# A nanobody against a helical surface of a Micrococcales metalloprotease

A tryptophan, the bulkiest of the amino acids, marks the site studied here on a metalloprotease from Micrococcales. Around it lies a largely helical surface that mixes aromatic, aliphatic and charged side chains. All structures and binding effects in this account are inferred by computation, not observed in experiment.

Target sequence: MNESVSDVFAALVEQFHLGQTAEEAGWLIGEGLFTDQVEGTALRSLKAPGTAYNDDVLGRDPQPATMDGYVDTRDDNGGVHLNSGIPNHAFYLLAVQLGGYAWERAGRIWYDAITGSHVHTDTDFAGFAAATASAAESRYGKESEELKAVTAAWTEVGVLE

Starting nanobody, 118 residues: QVQLVESGGGLVQAGGSLRLSCAASGSTFDLFLMGWYRQAPGKERELVAAIFRKITVTYYADSVKGRFTISRDNAKNTVYLQMNSLKPEDTAVYYCAALNFEDSTAYWGQGTQVTVSS

The predicted pose of the binder on its target:
Amino acid sequence: MNESVSDVFAALVEQFHLGQTAEEAGWLIGEGLFTDQVEGTALRSLKAPGTAYNDDVLGRDPQPATMDGYVDTRDDNGGVHLNSGIPNHAFYLLAVQLGGYAWERAGRIWYDAITGSHVHTDTDFAGFAAATASAAESRYGKESEELKAVTAAWTEVGVLE
Amino acid sequence: QVQLVESGGGLVQAGGSLRLSCAASGSTFDLFLMGWYRQAPGKERELVAAIFRKITVTYYADSVKGRFTISRDNAKNTVYLQMNSLKPEDTAVYYCAALNFEDSTAYWGQGTQVTVSS
Repeated sequence: MNESVSDVFAALVEQFHLGQTAEEAGWLIGEGLFTDQVEGTALRSLKAPGTAYNDDVLGRDPQPATMDGYVDTRDDNGGVHLNSGIPNHAFYLLAVQLGGYAWERAGRIWYDAITGSHVHTDTDFAGFAAATASAAESRYGKESEELKAVTAAWTEVGVLE
Repeated sequence: QVQLVESGGGLVQAGGSLRLSCAASGSTFDLFLMGWYRQAPGKERELVAAIFRKITVTYYADSVKGRFTISRDNAKNTVYLQMNSLKPEDTAVYYCAALNFEDSTAYWGQGTQVTVSS
């Protein structure tokens, strides 16, 4: 989860700096790191994990967008960098569903969840999903659009059923 | 109703180091992000580094990664920018900035000059 948290909040910093709404933003991490010889625009994408690059030499962006593509591996501490595309994509889905500036509601929900006592370095995706739902409920209410959007985002990526 | 006061700027030779400080005062309860922008003559203001107040996440511009370190002291509502291996292209006015969740409004300091001579 720490890798996804870093990506999510890096995207929010960029969007705030550029004055972008969730719809206007590119949702890319590491944009401009590639030389002109590489076919790709970024290191990672929250909007479309697995599509940030596809190059004859570097290969294809391996990040999954949903649990269907979950990488079960011993490398990369159980695939934490690879599988971070799943919670990244969930945040993207929440942000565009809510609209406006991503930091105002979606970012606030993530921030509340992460600063709460139930999210730790070993929290799994299901545990984090529960923490974000609890944060949305606490701030916006049990019947809120925000809680429904959080639940829908995690359902779409396959973390919730 | 947030005031930001920068300090620590000055003149330094290339390869040297400086440490900037930014103290926040006033209605600081809802500040979630603090950071540093810089503006060189004839250039647009660029984000250099940022740190979240309650989570262990930092951001750095590519041009300063590995040379600059942002840190915080939440008890003092202060952030620091440690600038090592300074280059002439780091010459700029450095501005502290802060963001409040509730109104999406940035607060800005007055700026502190950093000049790196070759």

Numbering is sequential along each chain and follows no antibody scheme. In the starting model, CDR1 and CDR2 face target Phe9, Val13 and Tyr111, CDR3 reaches target Phe16, Trp103, Glu104 and Arg108, and the framework rests on target His17. Every mutation is in the binder. Each mutant is built from and compared with the reference, the best design up to that point.

## 1. Positions 55 and 104

The first mutant has tyrosine in place of Ile55 in CDR2 and asparagine in place of Ser104 in CDR3. Its predicted affinity falls far below that of the reference.

Ile55 lies against target Phe9, Tyr111 and Ile114, while Ser104 hydrogen-bonds to target Trp103 and Glu104. Both replacements are larger and may crowd these sites, but the mutant cannot be placed reliably and neither can be singled out.

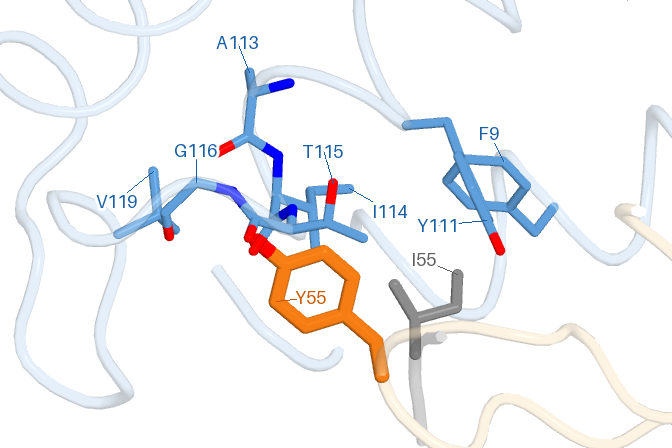
Tyrosine in place of Ile55, overlaid on the earlier pose near target Phe9, Tyr111 and Ile114, with the old side chain gray, the new one orange and target residues blue. Throughout, dashed lines are the polar contacts of just the one model drawn; the text counts only contacts that most of the models share.

## 2. Positions 52 and 55

By the model's reckoning, tyrosine in place of Phe52 with leucine in place of Ile55 gives about as good a binder as the reference, which stays.

Tyr52, in CDR2, keeps the ring contacts with target Phe9 and Val13 and adds a hydrogen bond to the Phe9 backbone. Leu55 meets the same hydrophobic partners as isoleucine. Binder Ser104, however, loses its bond to target Trp103, so small gains and losses may cancel.

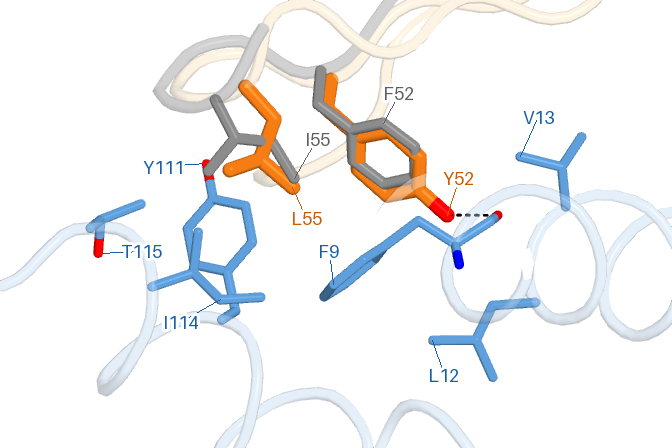
Tyrosine in place of Phe52 and leucine in place of Ile55, with target Phe9, Val13, Tyr111 and Ile114.

## 3. Position 32

For isoleucine in place of Phe32 in CDR1, the computed verdict is neutral, and the mutation is not kept.

Phenylalanine only grazes target Tyr111, whereas isoleucine settles against it. Either hydrophobic side chain seems adequate in this setting.

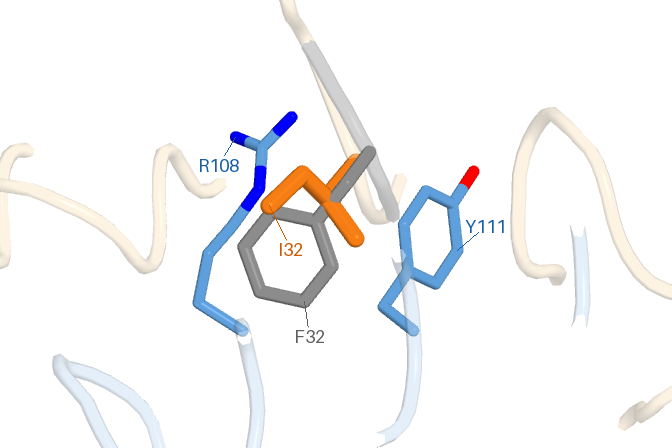
Isoleucine in place of Phe32, beside target Arg108 and Tyr111.

## 4. Position 54

Aspartate in place of Lys54 in CDR2 counts as a setback for predicted binding.

Lys54 rests on target Tyr111 and bonds to it through the backbone. Aspartate preserves both interactions, adds another hydrogen bond to Tyr111 and reaches target Thr115. Binder Ser104 loses its bond to target Trp103, but it does so harmlessly in mutant 2. The contacts thus leave the decline unexplained, although shielding a carboxylate from water could be costly.

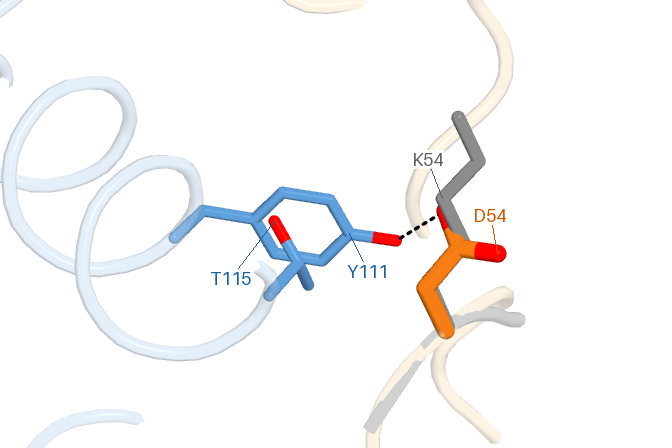
Aspartate in place of Lys54, beside target Tyr111 and Thr115.

## 5. Positions 52 and 56

Consider tyrosine in place of Phe52 together with aspartate in place of Thr56, both in CDR2. Predicted affinity rises, and this mutant becomes the reference.

The tyrosine again bonds to the backbone of target Phe9 while retaining its packing, and binder Lys54 gains contact with target Thr115. Position 56 makes no lasting contact as either residue. The hydroxyl is the visible explanation, but Tyr52 brings no net gain in mutant 2, so Asp56 may contribute indirectly.

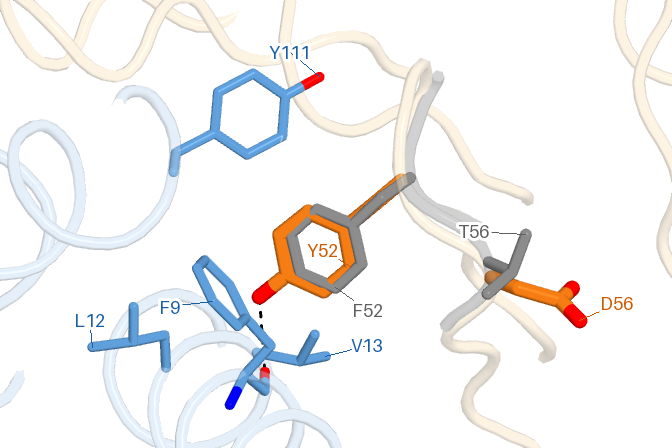
Tyrosine in place of Phe52 and aspartate in place of Thr56, with target Phe9, Leu12, Val13 and Tyr111.

## 6. Position 99

With methionine in place of Leu99 in CDR3, the binder is expected to engage the target about as strongly as the reference, which is retained.

Leucine contacts target Phe16, and the longer, flexible methionine also reaches target Trp103. Binder Asp30 forms a salt bridge with target Arg108 as well. These additional contacts yield no clear advantage.

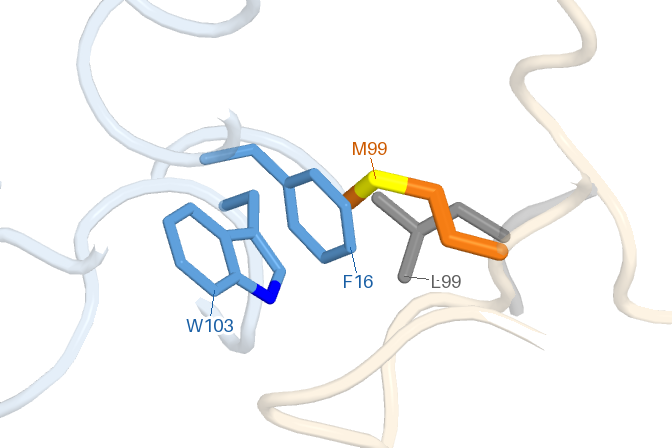
Methionine in place of Leu99, with target Phe16 and Trp103.

## 7. Positions 32 and 52

Isoleucine in place of Phe32, combined with phenylalanine in place of Tyr52, brings a decline in predicted affinity.

In the present reference, Phe32 touches target Arg108 and Tyr111; isoleucine keeps only the latter. Phe52 cannot bond to the backbone of target Phe9, and framework Tyr37 loses a hydrogen bond to target His17. Because Ile32 is neutral in mutant 3, the missing hydroxyl is the likelier cause, though the backgrounds differ.

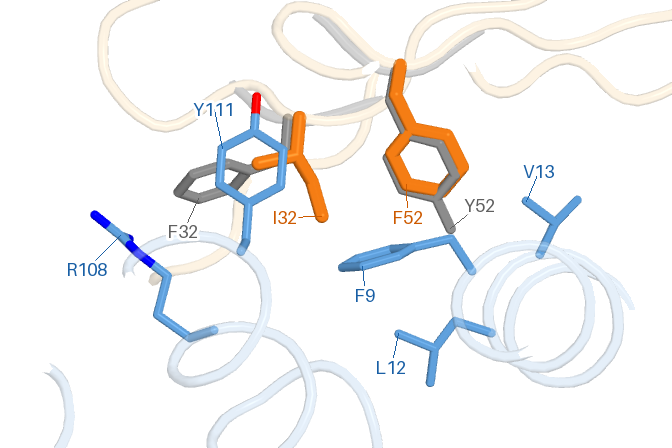
Isoleucine in place of Phe32 and phenylalanine in place of Tyr52, with target Phe9, Val13, Arg108 and Tyr111.

## 8. Positions 32 and 52

According to the model, serine in place of Phe32 with lysine in place of Tyr52 makes a far weaker binder than the reference.

No dependable arrangement of the complex emerges. Both aromatic rings are gone, and a charge is introduced where tyrosine covers target Phe9 and Val13. Lost hydrophobic packing is a plausible cause, but it cannot be apportioned between the mutations.

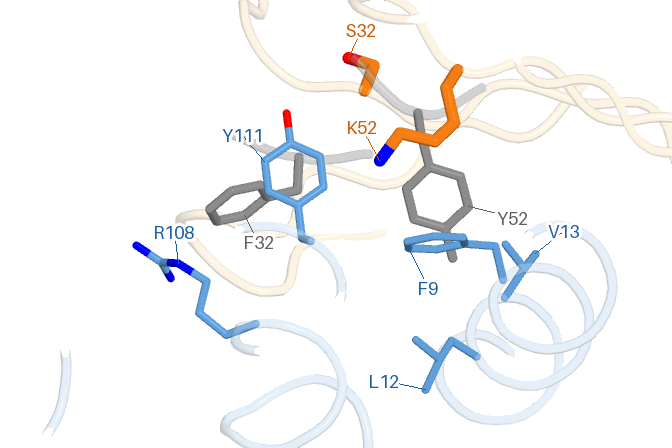
Serine in place of Phe32 and lysine in place of Tyr52, with target Phe9, Val13, Arg108 and Tyr111.

## 9. Position 33

The computed verdict on valine in place of Leu33 in CDR1 is a gain, and the mutant becomes the reference.

Leucine presses on target Val13, which the shorter valine scarcely reaches. Around it, contacts are redistributed. Binder Leu31 takes over from Phe32 against target Tyr111, and binder Asp30 pairs with target Arg108, despite approaching the like charge of target Asp112. Binder Lys54 loses its backbone bond to target Tyr111 and its contact with Thr115. The smaller residue may help by letting CDR1 sit differently.

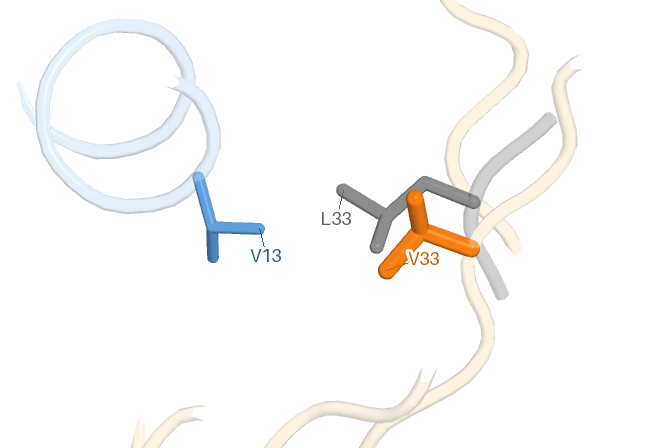
Valine in place of Leu33, beside target Val13.

## 10. Position 99

On this new background, methionine in place of Leu99 is best called neutral for predicted binding and is not adopted.

Both side chains rest on target Phe16. Binder Phe32 returns to target Arg108 and Tyr111, while the Asp30 salt bridge and the Leu31 contact disappear. CDR1 appears to have alternative arrangements of similar merit.

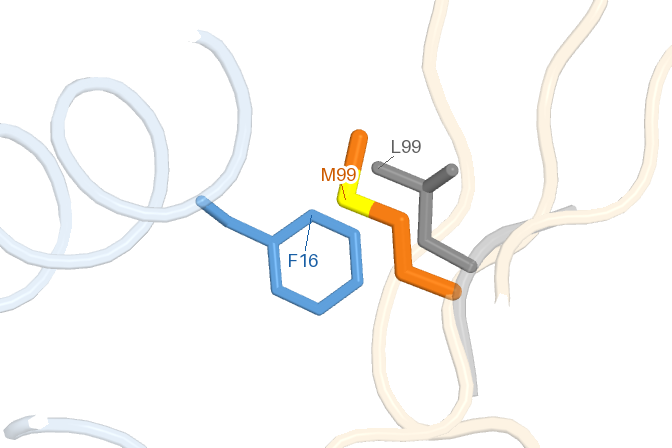
Methionine in place of Leu99, beside target Phe16.

## 11. Positions 57 and 104

Next come threonine in place of Val57 in CDR2 and leucine in place of Ser104. Relative to the reference, predicted affinity is sharply lowered.

Val57 lies on target Ser6 and Phe9, and Ser104 bonds to target Trp103. Threonine adds polarity to the first contact, while leucine has no hydroxyl to sustain the second. Lacking a trustworthy model of the complex, either could be responsible, though mutant 1 also enlarges residue 104 and fares badly.

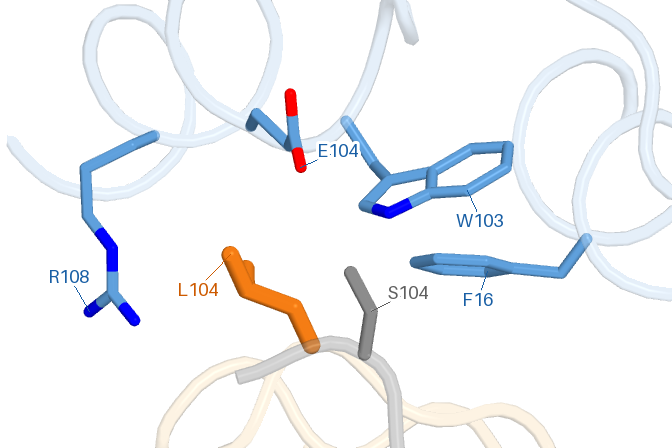
Leucine in place of Ser104, among target Phe16, Trp103, Glu104 and Arg108.

## 12. Position 101

With leucine in place of Phe101 in CDR3, the modelled binder holds the target less strongly than the reference does.

The phenylalanine ring nestles among target Leu12, Val13, Phe16 and Trp103. Leucine abandons all of them and lies against target Arg108, while CDR1 contacts shift again. Hydrophobicity alone seems insufficient here; the broad ring probably supplies the necessary shape.

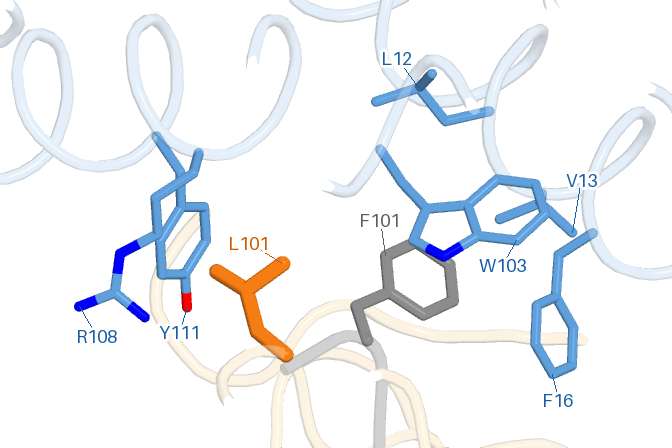
Leucine in place of Phe101, with target Leu12, Val13, Phe16, Trp103 and Arg108.

## 13. Positions 99 and 106

Methionine in place of Leu99 with threonine in place of Ala106, both in CDR3, improves predicted affinity, and both are carried forward.

Met99 maintains contact with target Phe16, and Thr106 brushes the same ring, where alanine has no stable contact. Since methionine alone is neutral on this reference, the gain points to threonine or to the pairing. So light a contact explains little, and an effect on loop shape is possible.

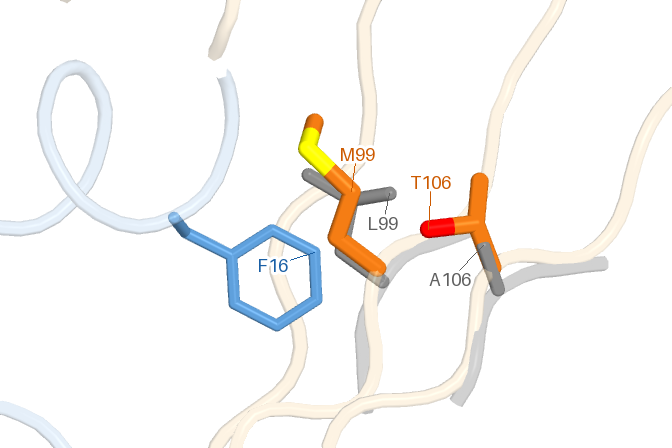
Methionine in place of Leu99 and threonine in place of Ala106, with target Phe16.

## 14. Position 54

The model rates isoleucine in place of Lys54 as roughly equal in binding to the reference, which stands.

Lysine now only skims target Tyr111, and isoleucine touches Tyr111 and Thr115 just as lightly. The positive charge appears dispensable, suggesting that the decline in mutant 4 reflects the introduction of aspartate more than the removal of lysine.

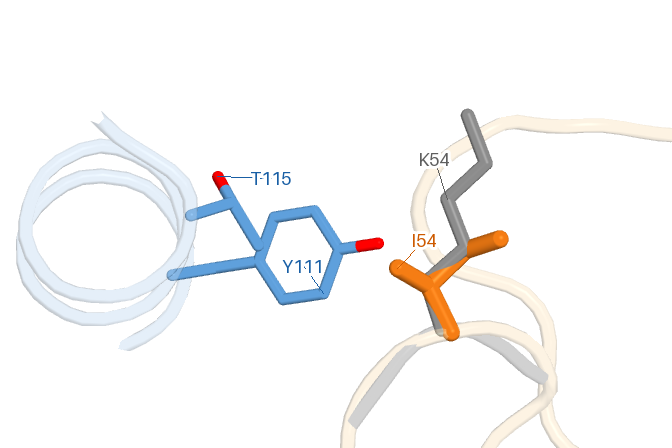
Isoleucine in place of Lys54, beside target Tyr111 and Thr115.

## 15. Positions 54 and 100

For isoleucine in place of Lys54 plus aspartate in place of Asn100 in CDR3, the computed verdict is neutral, and neither is kept.

Ile54 makes the same faint contacts as before. Residue 100 stays at the fringe of target Phe16, while binder Glu102 gains packing against target Arg108. The added charge seems tolerated at this peripheral position.

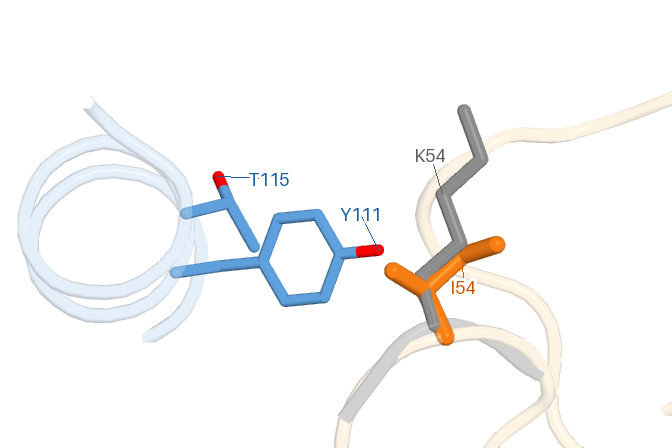
Isoleucine in place of Lys54, shown with target Tyr111 and Thr115.

## 16. Position 52

Serine in place of Tyr52 must be counted a loss for predicted binding.

Serine still touches target Phe9 but gives up the backbone hydrogen bond and the contact with target Val13. Binder Val33 and Ala50 pick up contacts with that helix, while binder Ile55 loses target Phe9 and binder Val57 loses target Ser6. A hydroxyl apparently needs the ring to position it and to cover the surface.

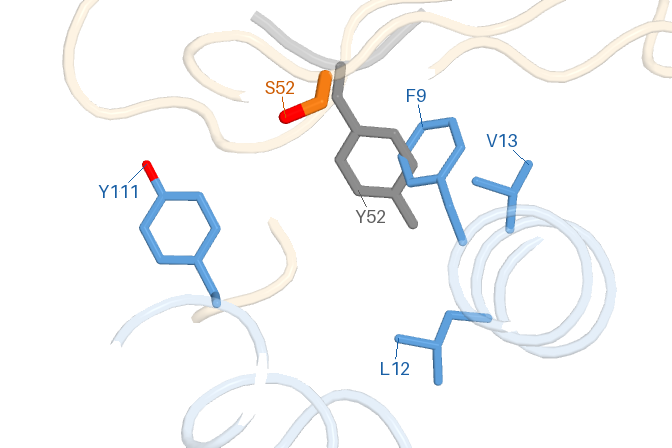
Serine in place of Tyr52, with target Phe9, Leu12, Val13 and Tyr111.

## What the target asks of a binder

The best design is mutant 13, which differs from the start at Val33, Tyr52, Asp56, Met99 and Thr106. It is predicted to bind far better than the starting nanobody, with moderate confidence in the modelled interface.

Final sequence: QVQLVESGGGLVQAGGSLRLSCAASGSTFDLFVMGWYRQAPGKERELVAAIYRKIDVTYYADSVKGRFTISRDNAKNTVYLQMNSLKPEDTAVYYCAAMNFEDSTTYWGQGTQVTVSS

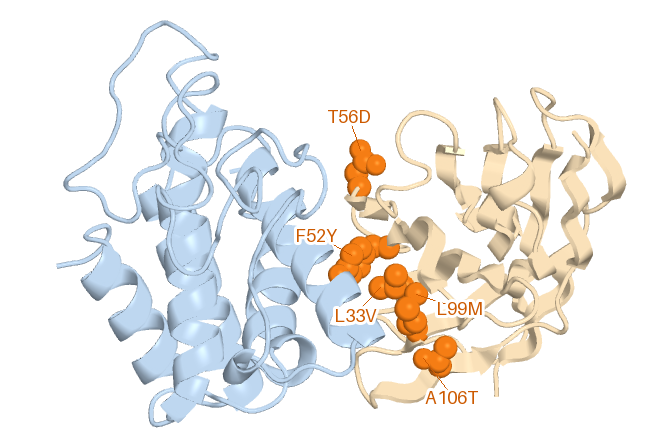
The final complex, with the target pale blue, the binder pale orange and side chains that differ from the start as orange spheres.

The predictions favor two aromatic anchors on the binder: tyrosine at 52, covering target Phe9 and Val13 and bonding to the Phe9 backbone, and phenylalanine at 101, among target Leu12, Val13, Phe16 and Trp103. Aliphatic residues at 55 and 57 flank target Phe9, and leucine or methionine at 99 meets target Phe16. Valine is preferred to leucine at 33, while Asp56 and Thr106 are supported only in combination with other mutations.

The preferred model also keeps a polar rim, with binder Asp30 and Glu102 paired to target Arg108, binder Ser104 bonded to target Trp103, and framework Tyr37 bonded to target His17. Positions 54 and 100 appear to allow some variation. The predictions argue against shrinking either aromatic anchor or placing aspartate at 54 and, more tentatively, against enlarging Ser104 or making the contacts at 32 and 57 polar.